Q: The target is a putative PIN-family toxin from a Bacteroidota toxin-antitoxin system: MRLILDTNVLVSANIQRSYPYFIVDRVFVDSTLQLCISEELFAEYVEVLNREKFAKFLDFHTRAQALLRDIGTYALKFTPTTKVTLISDEPDNRLLELAETCGADYLVTGNTNDFKMTEYKGTKIVSPKEFFEVLNR

The starting binder is a nanobody: QVQLQESGGGLVQAGGSLRLSCAASGSISSDYVLGWYRQAPGKQRELVAVIFGGTTDYADSVKGRFTISRDNAKNTVYLQMDSLRPEDTAVYYCNASSIGYSARDYWGQGTQVTVSS

This is the structural model for those sequences.
């Protein structure tokens, strides 16, 4: 299955061992899971995971650099060609553009309430807890 | 929109205790790092404590004396301050920092803590 991870999932995974952590860990060991990115989404990952405010968490940036290396190596890369304007927050529209382009099965986000829908053109928009439950069926 | 309101500050003698509260209005759920900062007169604002999920961290100067906690049902974060010293005198600020791309940070107006010798 193809999935997209919102940046807040990656940040949470580098702070604590909870659903975001277990999802990110599973992505790199389960060959049935294919993480999808665009150039814009990966640039967002790099920018956010390098923010100084996360230095307050022990070893955050060390784990973040390892994660970015793995994503850059193993994720499927796409170039969206359509524009989405459904959400006022433009980075969230770019997630929907990627989802449409790659035929994602899931978009995993810590902020499902910021989206106007629970499904977009066949992509289910789910929380980390909801997606972890999908993985363990 | 998130608004943060601190309470619980006041005057206390050295060795005493205070409990600060920070009530959040709006959506300040599990996707925010919550924290306490303080600023003494003539000094820069400094980190006191942070909490995200089950992970906490503290400034060295307060370790063992201060405890941060949160109550998600009440949308409130607490700072329990024990064994207070005169050097803990400051305005204490609550902070909520998004872990998402938006980089939105929210600050309270502050509550004064004064520790007399």
């Amino acid at each position: 299955m193809r999935l997209i991870l919102d940046t807040n999932v990656l940040v949470s995974a580098n702070i604590q061992r909870s659903y975001p952590y277990f999802i990110v860990d599973r992505v790199f060991v389960d060959s049935t899971l294919q993480l999808c990115i665009s150039e814009e989404l990966f640039a967002e990952y790099v920018e956010v995971l390098n923010r100084e405010k996360f230095a307050k968490f022990l070893d955050f940036h060390t784990r973040a650099q390892a994660l970015l290396r793995d994503i850059g190596t193993y994720a499927l890369k796409f170039t969206p060609t359509t524009k989405v304007t459904l959400i006022s927050d433009e980075p969230d529209n770019r997630l929907l553009e990627l989802a449409e382009t790659c035929g994602a099965d899931y978009l995993v986000t810590g902020n499902t309430n910021d989206f106007k829908m629970t499904e977009y053109k066949g992509t289910k928009i789910v929380s980390p807890k909801e997606f972890f439950e999908v993985l363990n069926r | 929109q998130v608004q943060l309101q601190e309470s619980g500050g006041g005057l206390v003698q050295a060795g005493g205790s205070l409990r600060l509260s920070c009530a959040a209005s709006g959506s300040i759920s599990s996707d925010y790092v919550l924290g306490w900062y303080r600023q003494a007169p003539g000094k820069q604002r400094e980190l006191v404590a942070v909490i995200f999920g089950g992970t906490t961290d503290y400034a060295d100067s307060v370790k063992g004396r201060f405890t941060i906690s949160r109550d998600n049902a009440k949308n409130t974060v607490y700072l329990q301050m024990d064994s207070l010293r005169p050097e803990d005198t400051a305005v204490y600020y609550c902070n909520a920092s998004s872990i998402g791309y938006s980089a939105r940070d929210y600050w309270g107006q502050g509550t004064q803590v004064t520790v007399s010798s």

Where do they meet?

A: Numbering each chain sequentially, the binder's CDR3 lies against target Asn8, Val11, Arg51, Lys53 and Phe54. CDR2 meets target Ser12, Ile15, Gln16, Lys56 and Phe57, while CDR1 reaches Phe57, Gly110 and Asn111. All structures and binding effects here are computed, not measured. Each variant is built on and compared with the reference, the best design so far.

Q: What does V33A/D105S do?

A: It is predicted to weaken binding greatly. In the reference, binder Val33 in CDR1 rests against target Phe57, and Asp105 in CDR3 forms a salt bridge with target Lys53. The variant has no reliable pose; lost hydrophobic bulk, lost charge or both may be responsible.

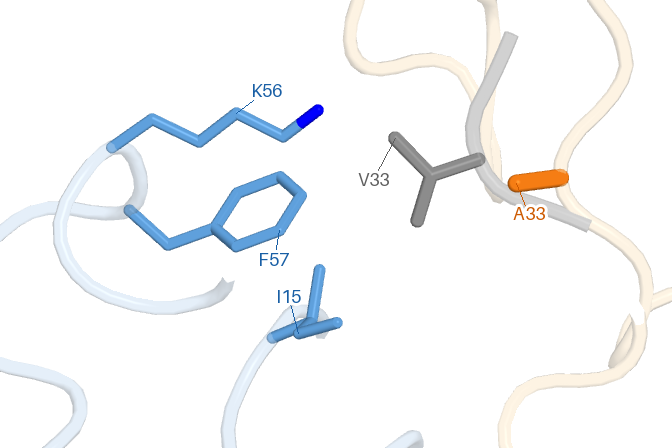
V33A near target Ile15, Lys56 and Phe57, with the old side chain gray, the new one orange and target residues blue. Here and below, any dashes link polar atoms that lie close in one sampled model; the discussion ignores those that don't recur across predictions.

Q: And V33R/V50L?

A: This is a far poorer predicted binder, with no dependable placement. The binder's valines touch target Phe57 and Lys56, respectively. Arginine may be unwelcome near the target's lysines, but its effect cannot be separated from leucine's.

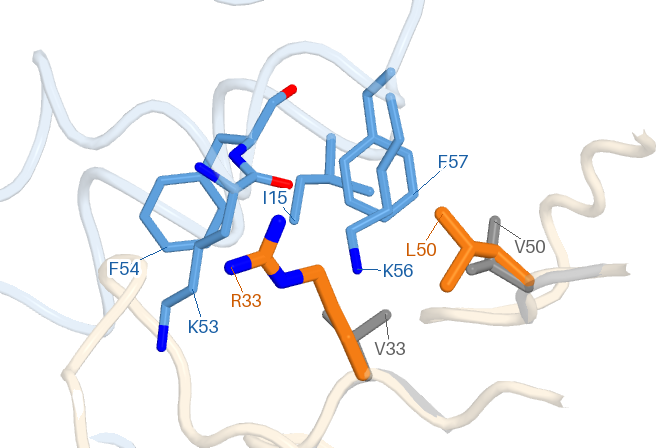
V33R/V50L laid onto the earlier pose, near target Lys53, Lys56 and Phe57.

Q: What about G53L in CDR2?

A: It is expected to hurt badly. Binder Gly53 only grazes target Gln16, and the variant's pose is uncertain, so contacts explain little. The loop may need glycine's backbone freedom.

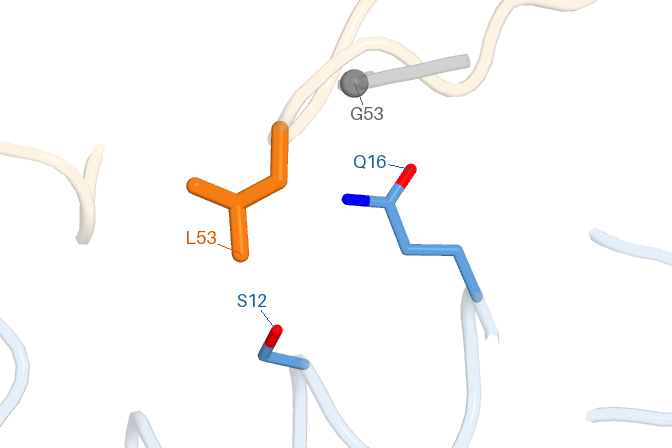
G53L beside target Ser12 and Gln16.

Q: How does A103Y in CDR3 fare?

A: It is predicted to weaken binding sharply. Binder Ala103 just brushes target Arg51 and Lys53. A large ring may not fit there, though no trustworthy pose confirms this.

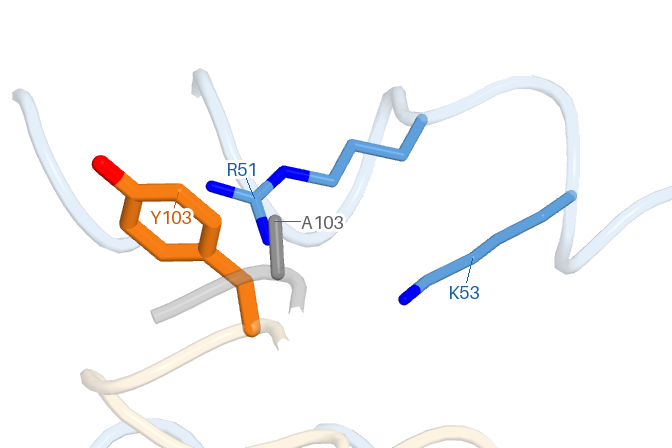
A103Y laid onto the earlier pose, beside target Arg51 and Lys53.

Q: And S97E/Y101P, also in CDR3?

A: The pair is expected to help, and becomes the reference. Binder Ser97 hydrogen-bonds to target Lys53; the longer, acidic Glu97 lies along that lysine and forms a salt bridge with Lys56. Binder Pro101 keeps tyrosine's contacts with target Glu44 and Pro91 and its backbone hydrogen bond to Arg51, but loses Val48. Binder Thr55 also leaves target Phe57. The charge pair or a stiffer loop could explain the gain.

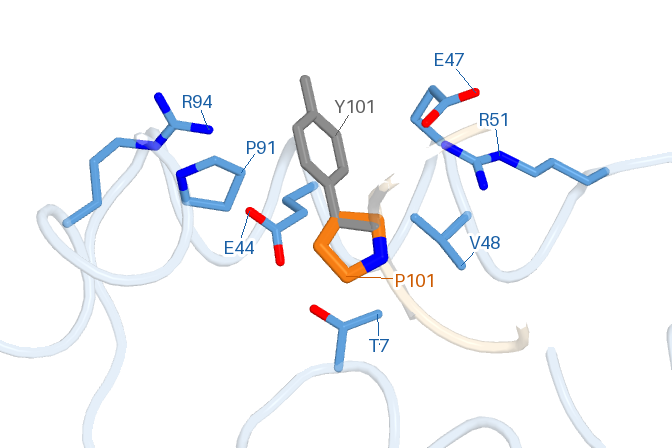
Y101P among target Glu44, Val48, Arg51 and Pro91.

Q: What does F52W do in CDR2?

A: It makes a much poorer predicted binder. Binder Phe52 nestles against target Ser12, Ile15 and Gln16. With tryptophan no clear pose emerges, suggesting the larger ring does not fit.

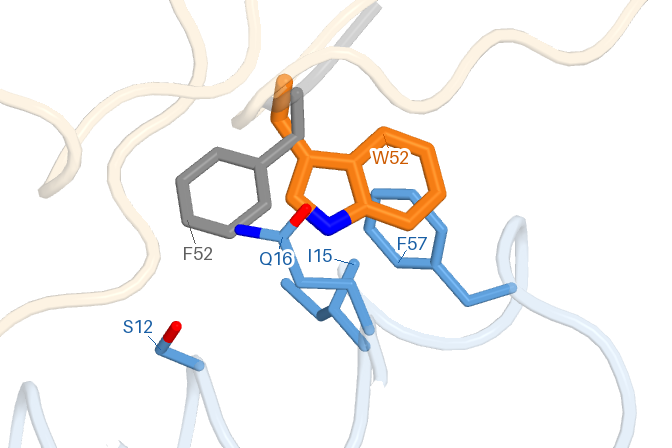
F52W laid onto the earlier pose, near target Ser12, Ile15 and Gln16.

Q: And D105W?

A: It is expected to hurt severely, and the pose becomes uncertain. Tryptophan cannot replace the salt bridge from binder Asp105 to target Lys53. Neither can the earlier serine, which suggests the charge matters.

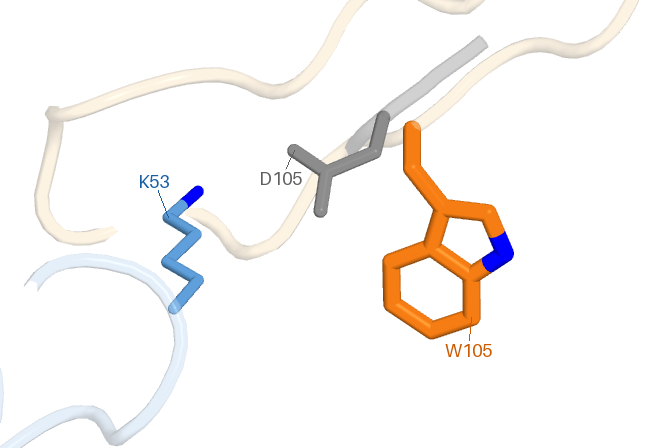
D105W beside target Lys53.

Q: How about V50Y in CDR2?

A: It is predicted to strengthen binding and is carried forward. Binder Tyr50 touches target Lys56 and Phe57, as valine does in the reference, but its ring probably covers the lysine's hydrocarbon stem and the phenyl ring better. The gain comes although binder Asp31 loses a hydrogen bond to target Asn111, and binder Glu97 its contact with Lys53.

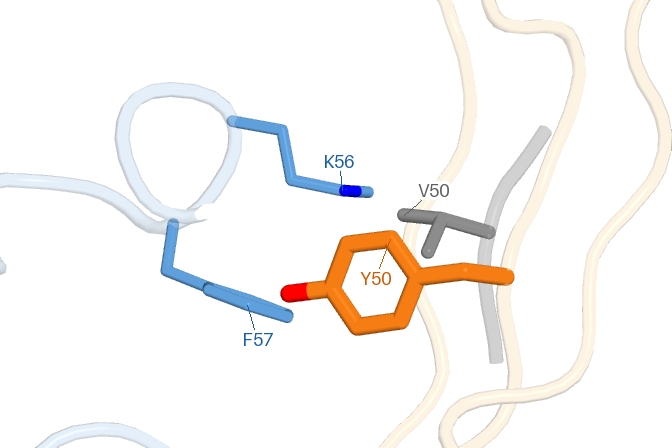
V50Y beside target Lys56 and Phe57.

Q: What about G54M, in the same loop?

A: Predicted binding is about unchanged, so the reference stays. Either residue hydrogen-bonds to target Gln16 through its backbone, and methionine's side chain seems to add nothing.

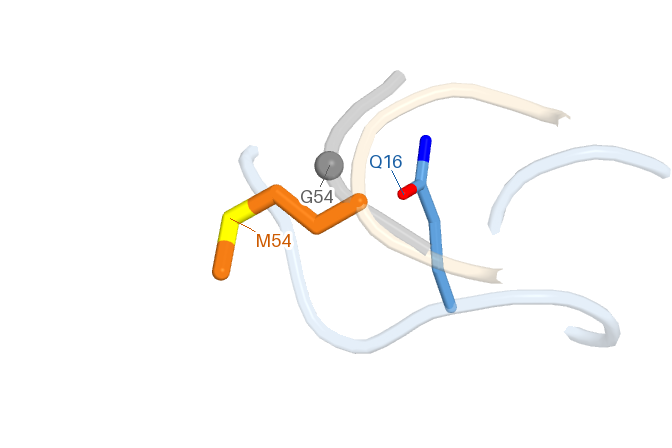
G54M beside target Gln16.

Q: And Y50G?

A: This is a far poorer predicted binder. Glycine has no steady target contact where tyrosine covers Lys56 and Phe57, supporting the value of that packing. Elsewhere, binder Ile99 loses target Ser12, and binder Thr55 gains Ile15. Binder Asp31 regains its bond to target Asn111 but sits near the like-charged Asp114.

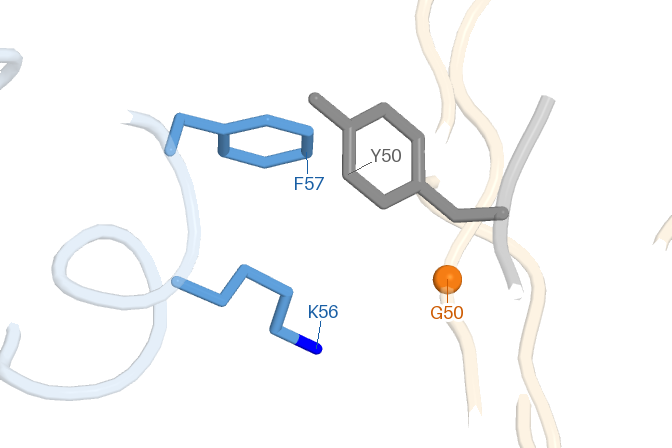
Y50G beside target Lys56 and Phe57.

Q: What does I99S/P101Q do in CDR3?

A: It is predicted to weaken binding greatly, leaving no credible pose. Binder Ile99 sits against target Asn8, Val11, Ser12 and Phe54, a partly hydrophobic patch that small, polar serine probably fills poorly. Replacing Pro101, next to target Glu44 and Pro91, may also contribute.

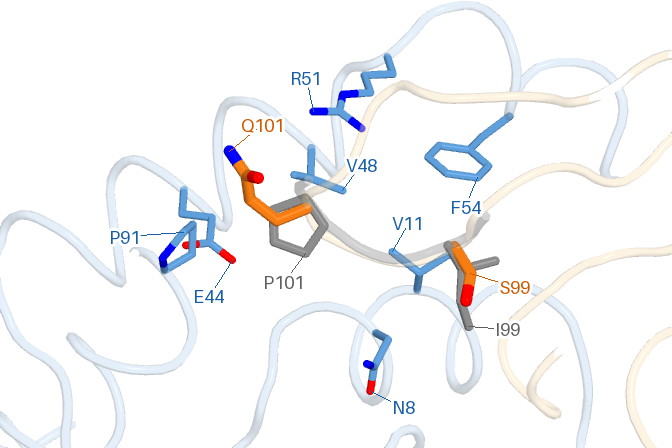
I99S/P101Q near target Val11, Glu44, Phe54 and Pro91.

Q: And P101F/D105Y?

A: It is expected to hurt heavily, and cannot be placed reliably. The binder again loses the acid that pairs with target Lys53. Since the starting design accommodates a ring at position 101, the charge is the likelier cause, though this variant does not isolate it.

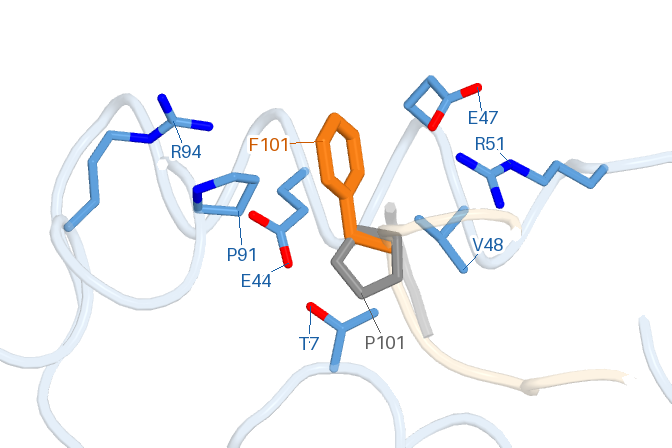
P101F among target Glu44, Val48, Arg51 and Pro91.

Q: How does Y50V/P101V fare?

A: It is a much poorer predicted binder. Binder Val50 keeps target Lys56 but loses Phe57, while Val101 retains proline's contacts. Binder Ile99 also loses target Ser12, and binder Ser102 its hydrogen bond to target Asp89. Thinner packing and a shifted CDR3 may both count.

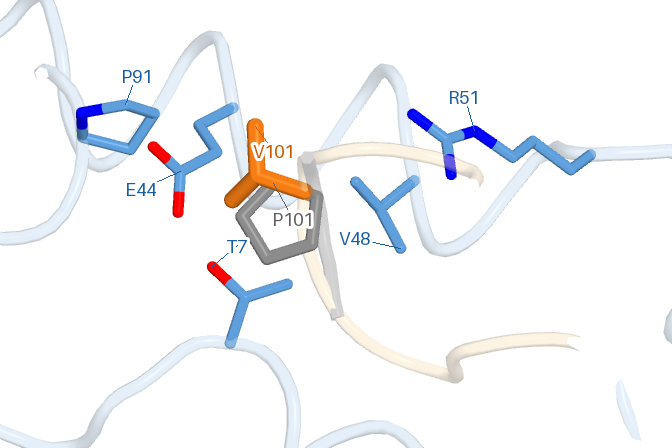
P101V among target Glu44, Arg51 and Pro91.

Q: What about S30A in CDR1?

A: It makes little predicted difference and is not kept. Serine and alanine alike only skim target Gly110, so the hydroxyl appears dispensable.

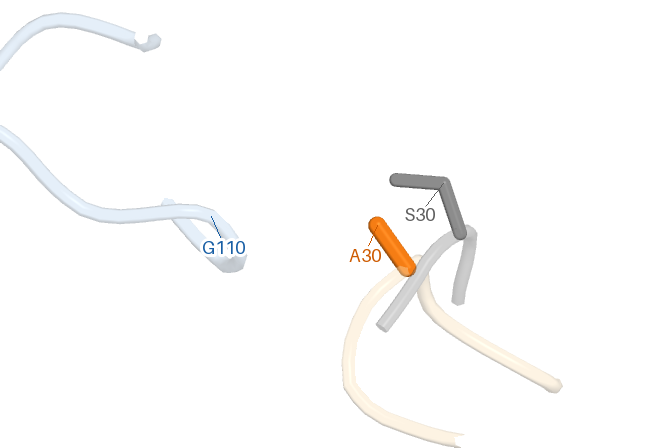
S30A beside target Gly110.

Q: And D31L/V33I, in that loop too?

A: This is a better predicted binder and becomes the reference. Binder Leu31 gives up aspartate's hydrogen bond to target Asn8, but still touches Asn8 and Asn111 and adds Gly110. Binder Ile33 reaches target Phe54 as well as Phe57, and binder Glu97 regains Lys53. Fuller hydrophobic packing or removing an acid near target Asp114 could be responsible; neither substitution is tested alone.

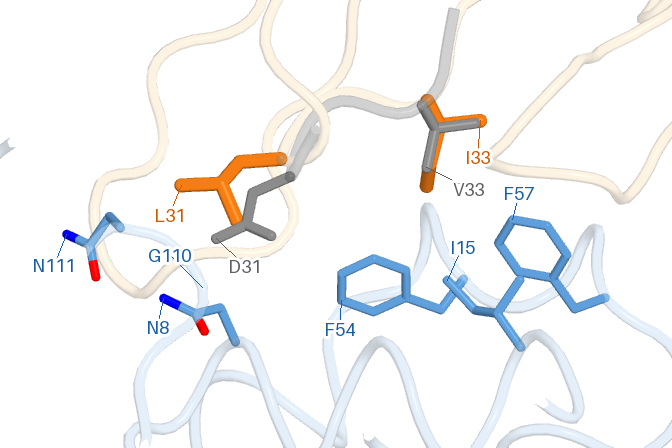
D31L/V33I near target Asn8, Phe54, Phe57, Gly110 and Asn111.

Q: What does S98Y do in CDR3?

A: It is predicted to strengthen binding and is kept. The backbone hydrogen bond to target Lys53 is unchanged, but binder Arg104 gains salt bridges with target Asp89 and Asp114. Tyrosine may therefore act indirectly, by positioning that arginine.

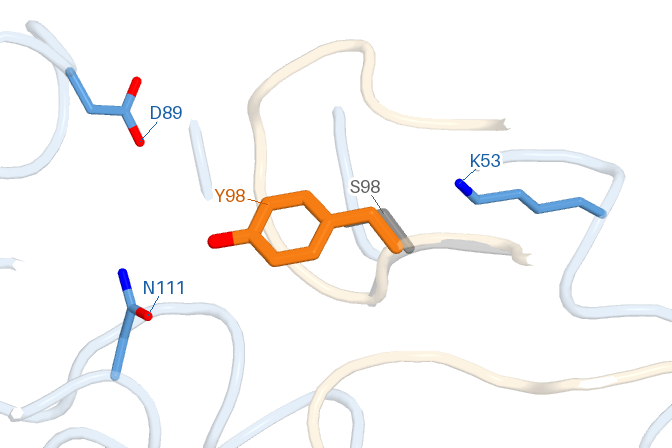
S98Y near target Lys53, Asp89 and Asn111.

Q: And G100Y, nearby?

A: It is expected to hurt greatly. Binder Gly100 hydrogen-bonds to target Arg51 through its backbone. The variant has no convincing pose, probably because so close an approach leaves no room for a ring.

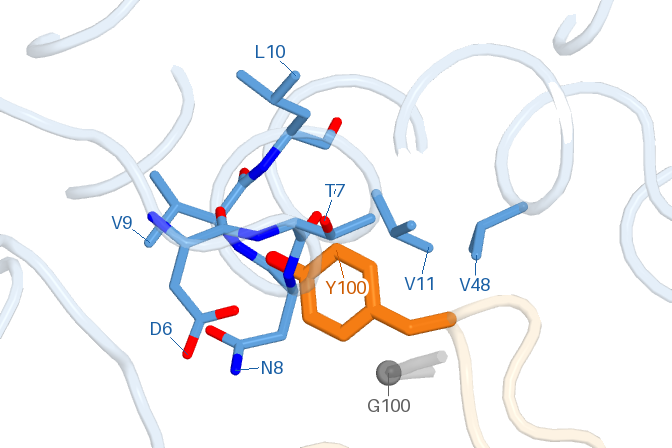
G100Y laid onto the earlier pose, near target Thr7, Asn8, Val11 and Val48.

Q: How about T55Y in CDR2?

A: It is predicted to weaken binding. Binder Thr55 hydrogen-bonds to target Gln16, whereas tyrosine merely leans on it, and binder Gly54 loses its backbone bond to Gln16 too. Packing apparently does not make up for those polar contacts.

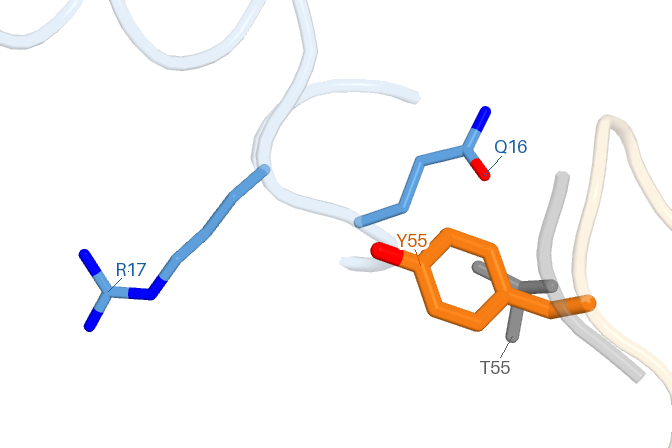
T55Y beside target Gln16 and Arg17.

Q: Which design comes out best?

A: The one carrying D31L/V33I/V50Y/S97E/S98Y/Y101P, a far better predicted binder than the start, with a confidently modelled interface: QVQLQESGGGLVQAGGSLRLSCAASGSISSLYILGWYRQAPGKQRELVAYIFGGTTDYADSVKGRFTISRDNAKNTVYLQMDSLRPEDTAVYYCNAEYIGPSARDYWGQGTQVTVSS

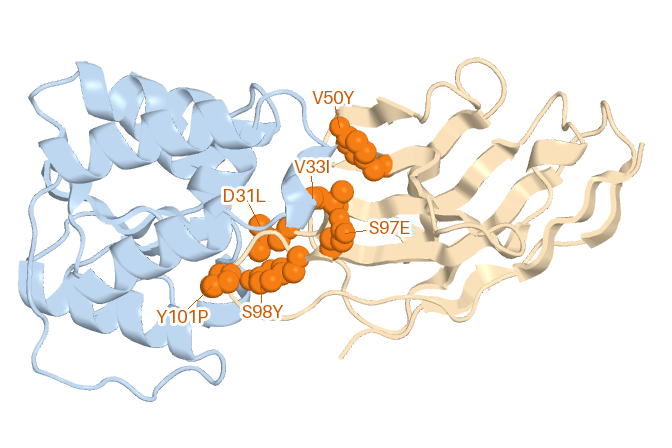
The final complex, with the target pale blue, the binder pale orange and side chains that differ from the start as orange spheres.

Q: What does this target want from a binder?

A: The predictions favor hydrophobic packing flanked by matched charges. For packing, they favor binder Tyr50 on target Lys56 and Phe57, Ile33 on Phe54 and Phe57, Phe52 on Ile15, Ile99 on Val11, Leu31 near Asn111 and Pro101 on Pro91. For charge, they favor binder acids at 97 and 105 facing target Lys56 and Lys53, and binder Arg104, perhaps supported by Tyr98, facing target Asp89 and Asp114. The preferences at 31, 33, 97, 99 and 101 rest on paired substitutions and are less certain.

They also favor keeping CDR3's backbone bonds to target Arg51 and Lys53, and a small polar residue at binder position 55 for target Gln16. They disfavor added bulk at binder positions 52, 53, 55, 100 and 103, stripping the side chain from 50, and removing the acid at 105.